# Mutating a minibinder against 7-cyano-7-deazaguanine synthase

The target is an archaeal 7-cyano-7-deazaguanine synthase.

Target sequence: MPSLKGLGRKARRRTSGTRKAIVLLSGGIDSATCLYLLRREHDVRAITFEYRGIVASELASARAIAAHAGVREHRVVRLPDLREAADIGAEKFPGRPPSYIPARNAVFYGLAASFAEEVGAVVVAGGHHKEDAVRFPDASPAFFSALERALLVGTPALRRRGMRIVLPLRTLSKSQVLRRASREGVPLQLTWSCHRDGRLHCWKCEGCLWRVRSFREAGVSDPLLGLQGNMQGPESRPKHRASP

Starting binder: GGDDDDEEIAARLRRALRSNKRLAREAQRMLRRRRRGGDDDDDATEDARALYKLPQDKIEDIEKALKKLR

A model of the two together, with the target as the first chain:
Amino acid sequence: MPSLKGLGRKARRRTSGTRKAIVLLSGGIDSATCLYLLRREHDVRAITFEYRGIVASELASARAIAAHAGVREHRVVRLPDLREAADIGAEKFPGRPPSYIPARNAVFYGLAASFAEEVGAVVVAGGHHKEDAVRFPDASPAFFSALERALLVGTPALRRRGMRIVLPLRTLSKSQVLRRASREGVPLQLTWSCHRDGRLHCWKCEGCLWRVRSFREAGVSDPLLGLQGNMQGPESRPKHRASP
Amino acid sequence: GGDDDDEEIAARLRRALRSNKRLAREAQRMLRRRRRGGDDDDDATEDARALYKLPQDKIEDIEKALKKLR
């Protein structure tokens, strides 16, 4: 009975004594993996942010993943005024990628904590892995430690419940995340890695190329690649070479 | 060789086809239940619609690919 409303009334029977968690969910593999890990032992709810410039197919993936996971509630929060550096003016953010969002995780985790207070959740979880902590200051252990402390100082109900920000993938490499996702039954065919909007992955952009490389390095079969691998790849790249 | 490669590709495509059909059927059941409950315009209904649509798009592409192998 994983459907939130159509089946969700029956699903409460399995979670009546189970502690609640809010999971930040995008259409990507990492956040989906976080969701599937948390749902093992928590009554999970998901939050997704629809900001200006979000890829529509990524949002659709987040919705499909939430339905497949059977989350208790999936809240899609519209943030039309939250913009990427490319939309604001890239010159204002030197050294930042075009997709940079000012103060992103403070905004996102603040909204997730608000949702946690509303529903009595004791966990707010995100899918940041170890490379994210190195690359992004607002994905660092120091950042999340400070943010959690600030939230508990300012929010007696969350402090009373002992709310924690939990990052189950924080010590994992991308390869380990993919292997864990496969083992946990994450519906990898529903995930979105492409930086372009479209019905299918373009298999040419940085996100798609990183996806191909990551699955190869992890030794995990990507269920999406075979659908567009019409066996007629570019002639400049050999698809397969017979072993001697 | 090429026939063995085509059969392996076809087998993988048929497994993907079955998997996506199962997802779409699950989504249809969710949508039918939500309509009976009157929850047509909430996020859960939109989630179930996405769970139907995405596999359905892949089914179309898989069927095209299988046709080309024949």

All structures and binding effects here are computed, and only experiments could confirm them.

## The binder's second helix

Q: The binder's Asp43 forms a salt bridge with the target's Arg63, and both packs against Val76 and hydrogen-bonds to its backbone. The binder's Leu54 rests on the target's Ala60. What is the expected affinity change for D43N with L54Q?

A: A predicted decrease, so the starting design stays. The pose shifts, with Asn43 hydrogen-bonding to the target's Arg63 and His74 backbone, and Gln54 to its Ser61. Losing the salt bridge or the leucine's nonpolar contact could be responsible.

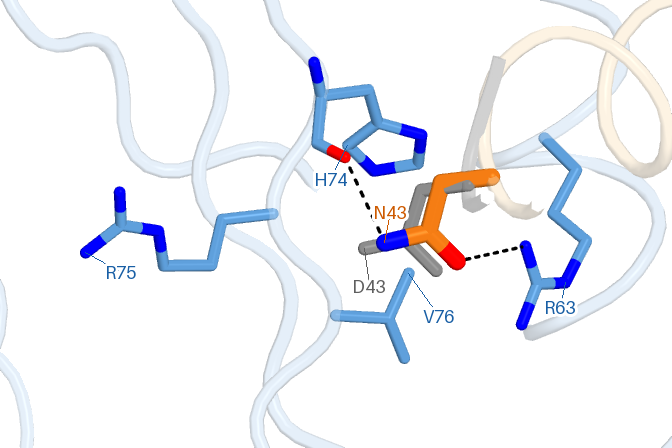
D43N by the target's Arg63, His74 and Val76, with the old side chain gray, the new one orange and target residues blue. Each close-up shows one of several predicted models, with close polar atoms joined by dashes; the text follows the consensus of the predictions, so the two can differ.

Q: The binder's Asp39, in a loop, has no steady target contact. Its Lys58 hydrogen-bonds to the target's Gln189 backbone and lies against Leu224 and Leu227. Do D39Q and K58P do anything to predicted binding?

A: Yes, they weaken it greatly. Gln39 remains out of contact, Pro58 only grazes the target's Leu227, and the binder's Leu54 replaces Pro55 against the target's Leu190. Proline probably strains the helix as well as removing lysine's reach.

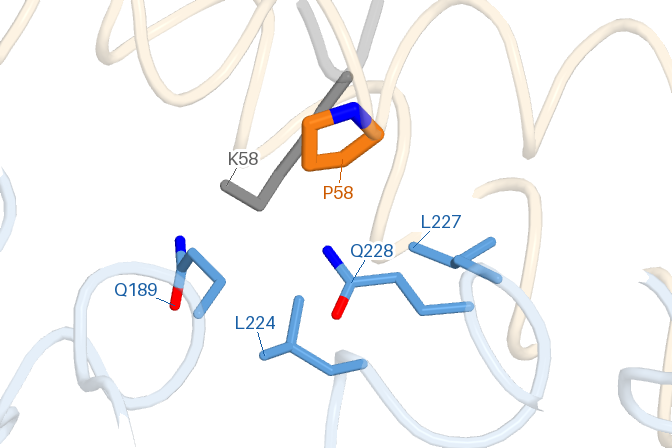
K58P by the target's Gln189, Leu224 and Leu227.

Q: The binder's Glu26 brushes the target's His68, and its Asp43 pairs with the target's Arg63. Is there any predicted benefit from E26Q with D43N?

A: Yes, a predicted benefit, and this mutant becomes the best design so far. Gln26 still brushes the target's His68, while Asn43 hydrogen-bonds to its Arg63 and His74 backbone. The salt bridge at 43 appears dispensable, casting suspicion on L54Q earlier, though neither new residue can take sole credit here.

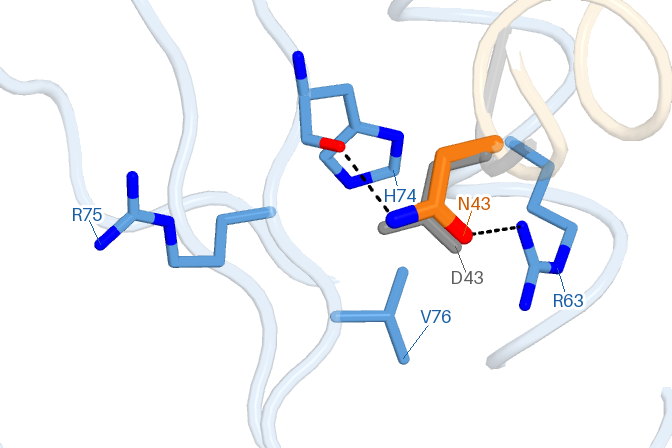
D43N by the target's Arg63, His74 and Val76.

## Around the target's Arg199

Q: The binder's Ala24 makes no lasting target contact, and its Asp61 forms a salt bridge with the target's Arg199. With A24F and D61L, is modelled binding tightened or loosened?

A: Greatly loosened, by the look of it. No reliable binding arrangement emerges. The bulky phenylalanine might disturb the binder's fold, or the lost charge pair might matter.

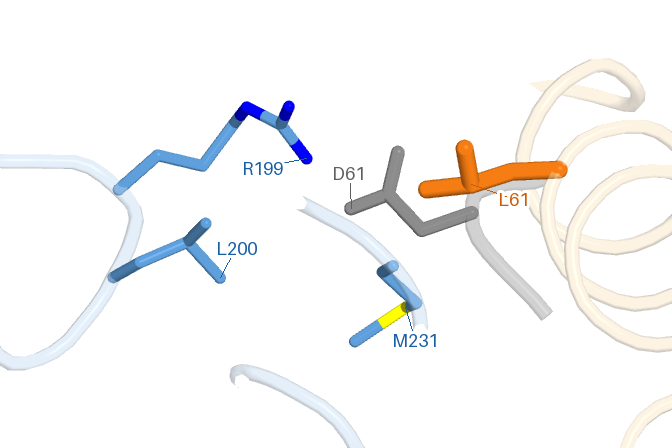
D61L by the target's Arg199, Leu200 and Met231, overlaid on the earlier pose.

Q: The binder's Met30 leans on the target's Ala67, and its Asp57 hardly reaches the target's Arg199. What affinity change is expected from M30Q with D57R?

A: None to speak of, so neither mutation is kept. Gln30 hydrogen-bonds to the target's Ala67 backbone, and Arg57 lies against its Arg199. Added contacts, including some from the binder's Gln26 and Asn43, may offset the repulsion between the arginines.

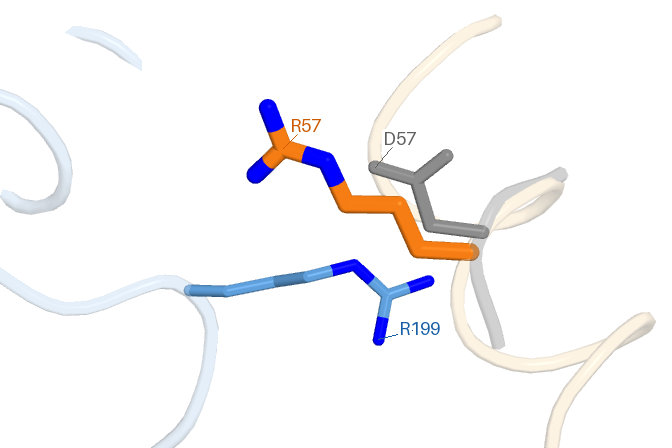
D57R by the target's Arg199.

## The target's Ala60–His68 helix and nearby leucines

Q: The binder's Leu51 nestles against the target's Ala64, Ala67 and His68, while its Ala65 touches the target's Met231. Do L51I and A65V change predicted binding at all?

A: Yes, they weaken it sharply, leaving no dependable pose. Both new side chains branch close to the backbone, which suits helices less well, and isoleucine may fit leucine's niche poorly.

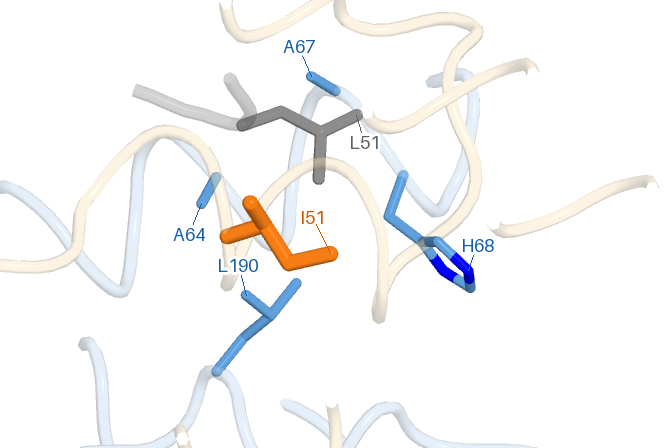
L51I by the target's Ala64, Ala67, His68 and Leu190, overlaid on the earlier pose.

Q: The binder's Leu23 sits against the target's Gln189 and Leu190, and its Glu46 against the target's Arg63. Is any benefit predicted from L23A with E46R?

A: No predicted benefit, no harm, and neither is kept. Ala23 only skims the target, Arg46 brings a like charge to the target's Arg63, and the binder's Ser19 loses its hydrogen bond. New bonds from the binder's Gln26 to the target's Ala67 and His68 backbone may compensate.

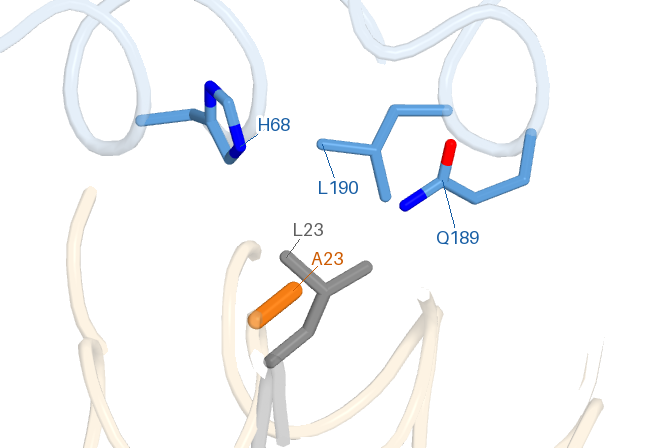
L23A by the target's His68, Gln189 and Leu190.

Q: The binder's Leu13 lightly touches the target's Leu227, as its Ala48 does the target's Ala67. Do L13D and A48F tighten or loosen modelled binding?

A: They appear to loosen it drastically, and the binder finds no clear placement. A charge beside leucine, or a large ring where alanine sat, could upset the interface or the binder's own packing.

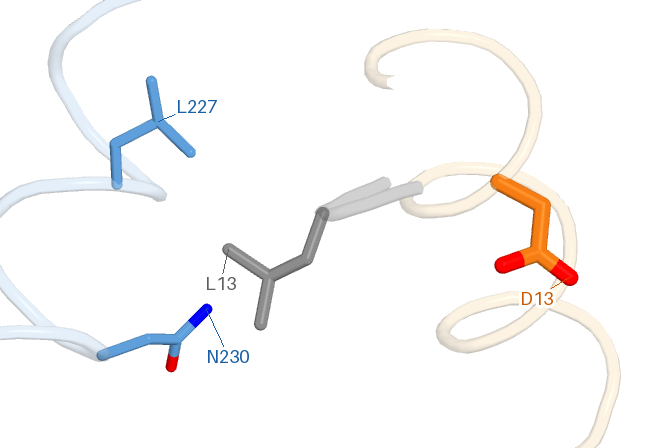
L13D by the target's Leu227 and Asn230, overlaid on the earlier pose.

Q: The binder's Arg12 has no consistent target contact, and its Leu54 covers the target's Ala60. What is the expected affinity change for R12S with L54T?

A: A large predicted decrease, with no trustworthy pose. As with glutamine earlier, a more polar residue at 54 accompanies a loss, suggesting that this spot prefers a hydrophobic side chain.

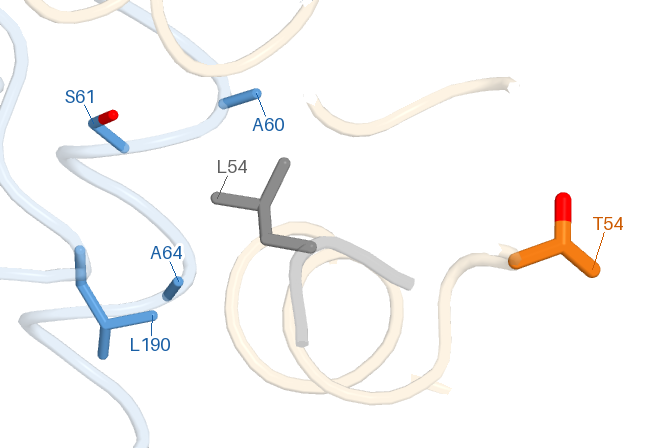
L54T by the target's Ala60, Ser61, Ala64 and Leu190, overlaid on the earlier pose.

## Both ends of the interface

Q: The binder's Glu46 lies along the target's Arg63, and its Asp61 pairs with the target's Arg199. Do E46Q and D61L do anything to predicted binding?

A: Yes, they strengthen it, and this mutant, which also carries E26Q and D43N, is now the best design so far. Gln46 stays against the target's Arg63, while Leu61 settles on its Leu200 and Gln228. The binder's Leu54 also reaches the target's Ser61, though its Lys53 nears the like-charged Arg199. Nonpolar packing at 61 plausibly outweighs the lost salt bridge, which makes A24F the likelier culprit earlier.

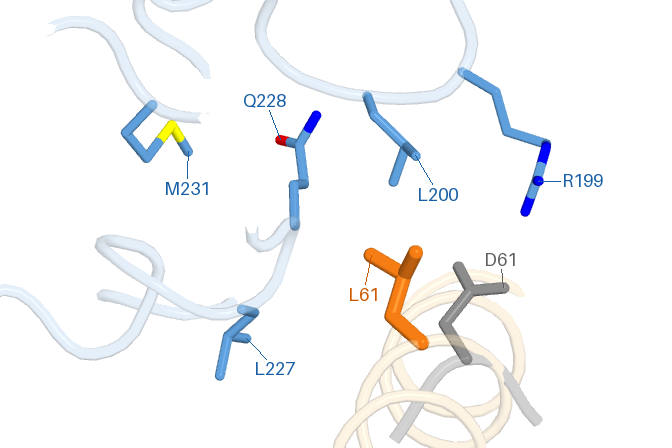
D61L by the target's Arg199, Leu200 and Gln228.

Q: The binder's Asn43 hydrogen-bonds to the target's Arg63 and His74 backbone and touches Val76. Its Ala48 grazes the target's Ala67. Any predicted benefit from N43G with A48G?

A: None. The pair is a severe predicted liability, and the pose becomes uncertain. Glycine removes the side chain that bonded at 43, and two glycines probably destabilize the helix.

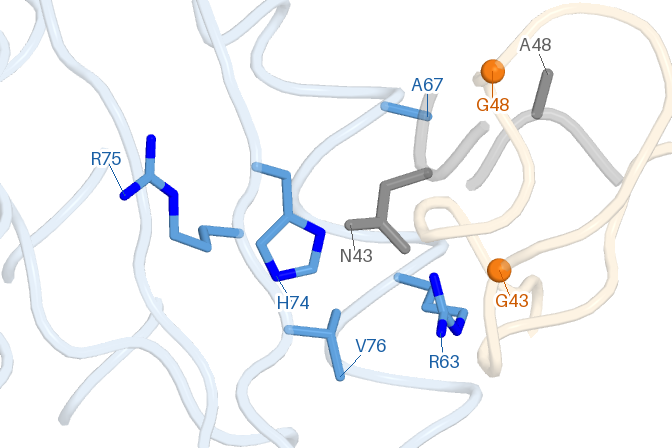
N43G and A48G by the target's Arg63, Ala67, His74 and Val76, overlaid on the earlier pose.

Q: The binder's Ala16 just reaches the target's Leu227, and its Pro55 rests on the target's Leu190. With A16Y and P55S, is modelled binding tightened or loosened?

A: Seemingly neither, so both are set aside. Tyr16 hydrogen-bonds to the target's Ser221 and lies on its Pro223, while Ser55 has no steady contact. The gain and the loss may cancel.

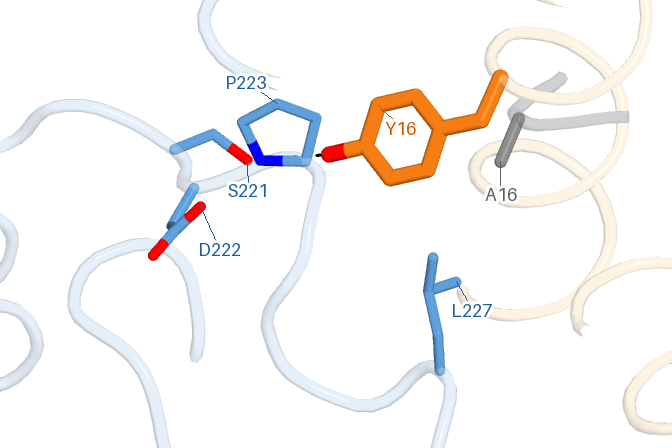
A16Y by the target's Ser221, Pro223 and Leu227.

Q: The binder's Leu13 now packs against the target's Leu227, and its Ala50 against the target's Arg63 and Ala64. What affinity change is expected from L13F with A50Q?

A: A steep predicted decrease, without a convincing pose. Both side chains grow, and Ala50 in particular may sit too close to the target's helix to allow that.

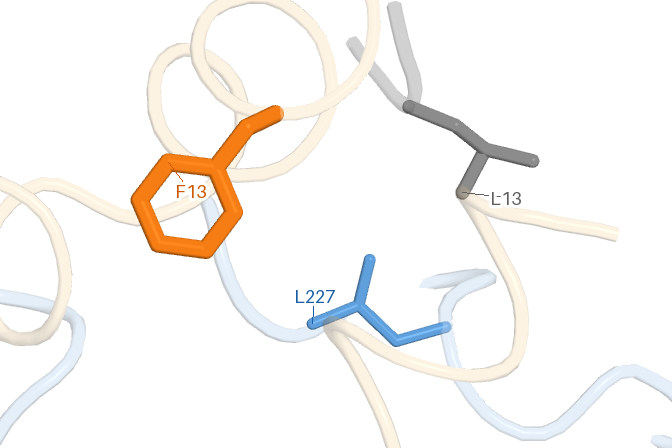
L13F by the target's Leu227, overlaid on the earlier pose.

Q: The binder's Met30 touches the target's Ala67, while its Lys64 has no stable target contact. Do M30Q and K64R affect predicted binding at all?

A: Not really, they are neutral and are not kept. Gln30 again hydrogen-bonds to the target's Ala67 backbone, and Arg64 stays out of contact. Position 30 seems to accept either packing or a polar bond.

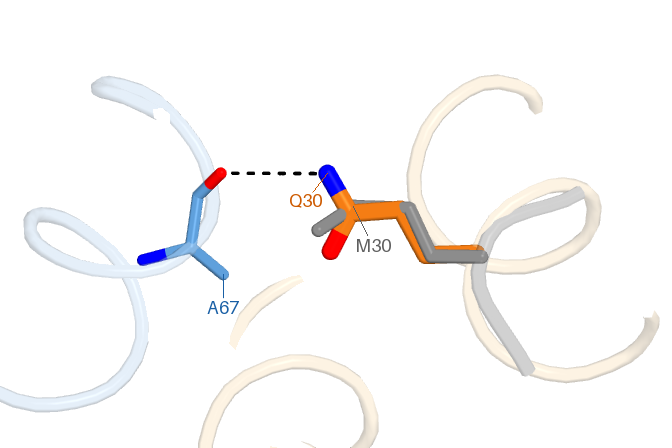
M30Q by the target's Ala67.

## Where both binder helices meet the target

Q: The binder's Ser19 hydrogen-bonds to the target's Gln189, and its Ile62 presses on the target's Leu227. Any predicted benefit from S19Y with I62Y?

A: None, and predicted binding is far weaker. The binder adopts a different pose, with Tyr19 at the target's Arg96, Pro97 and Arg135, and Tyr62 at its Glu206 and Leu209. One or both rings may be too large for the original site.

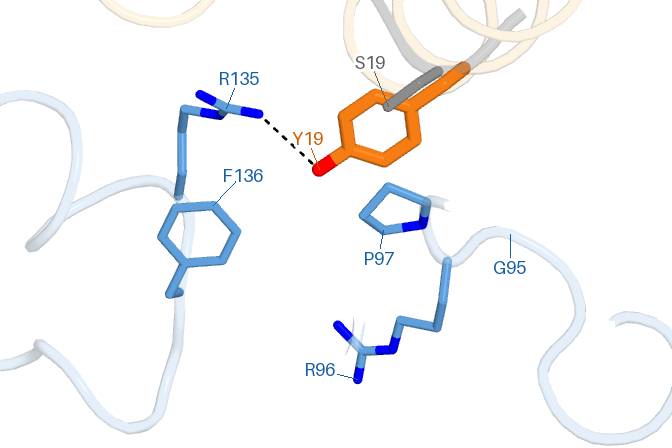
S19Y by the target's Arg96, Pro97 and Arg135, with the old binder overlaid on the new pose.

Q: The binder's Gln46 touches the target's Arg63, and its Leu51 fits among the target's Ala64, Ala67, His68 and Leu190. Do Q46Y and L51H tighten or loosen modelled binding?

A: They loosen it greatly, it seems, and no firm pose remains. Histidine's polar ring probably suits this largely nonpolar niche poorly, though the tyrosine may contribute.

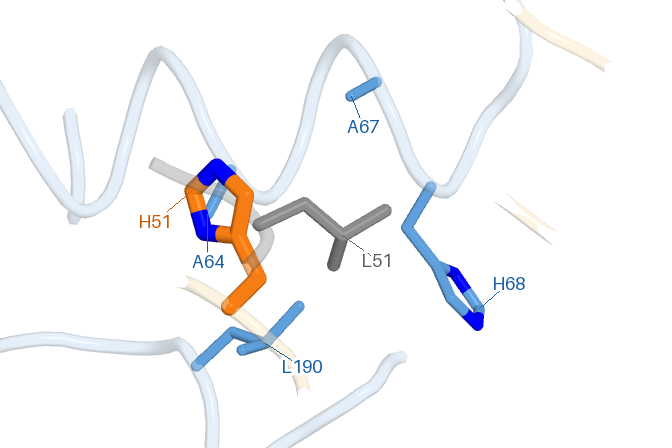
L51H by the target's Ala64, Ala67, His68 and Leu190, overlaid on the earlier pose.

Q: The binder's Met30 and Leu51 both touch the target's Ala67, with Leu51 also meeting Ala64, His68 and Leu190. What is the expected affinity change for M30W with L51W?

A: A large predicted decrease, with the binder's placement unresolved. Tryptophan is hydrophobic but probably too bulky. Together with isoleucine and histidine, it suggests that shape matters at 51.

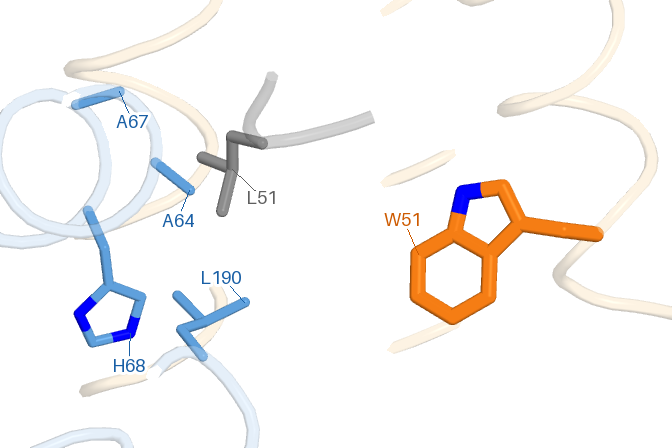
L51W by the target's Ala64, Ala67, His68 and Leu190, overlaid on the earlier pose.

Q: The binder's Gln26 brushes the target's Ala67 and His68, and its Ile62 lies on the target's Leu227. Do Q26N and I62V do anything to predicted binding?

A: Yes, they weaken it greatly, and no credible pose appears. Each side chain is only a carbon shorter, and the old contacts do not explain so large a loss.

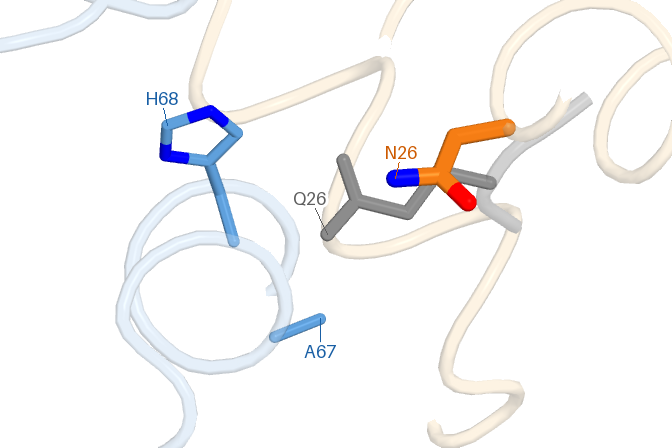
Q26N by the target's Ala67 and His68, overlaid on the earlier pose.

## The interface as a whole

The best design overall carries E26Q, D43N, E46Q and D61L. It is predicted to bind far better than the starting design, with a confidently modelled interface.

Final binder: GGDDDDEEIAARLRRALRSNKRLARQAQRMLRRRRRGGDDDDNATQDARALYKLPQDKIELIEKALKKLR

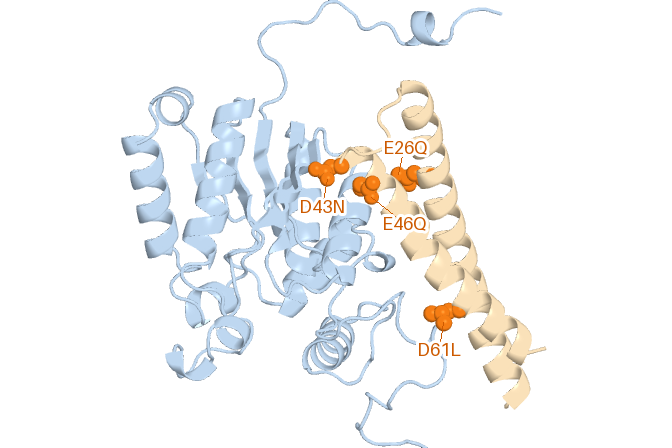
The final complex, with the target pale blue, the binder pale orange and side chains that differ from the start as orange spheres.

Because the mutations come in pairs, preferences at single positions are inferences. Along the target's Ala60–His68 helix, the predictions favor a close nonpolar fit from the binder: small Ala50, Leu51 in its niche and Leu54 over the target's Ala60. The target's Leu200, Leu224 and Leu227 form another nonpolar patch, covered by the binder's Leu13, Leu61, Ile62 and the long chain of Lys58.

Around the target's Arg63 and His74, the favored arrangement has neutral amides at binder positions 43 and 46, with the never-mutated Asp47 supplying the salt bridge. The binder's Asp57 pairs with the target's Arg199. Both improvements replace acidic residues with neutral ones, Gln26 among them, so not every possible charge pair seems necessary. Binder positions 16, 23, 30 and 55 look more forgiving.

The predictions argue against glycine at binder positions 43 and 48, proline at 58, polar residues at 54, any tested replacement of Leu13, Leu51 or Ile62, and bulky side chains at 19, 24, 48 and 50.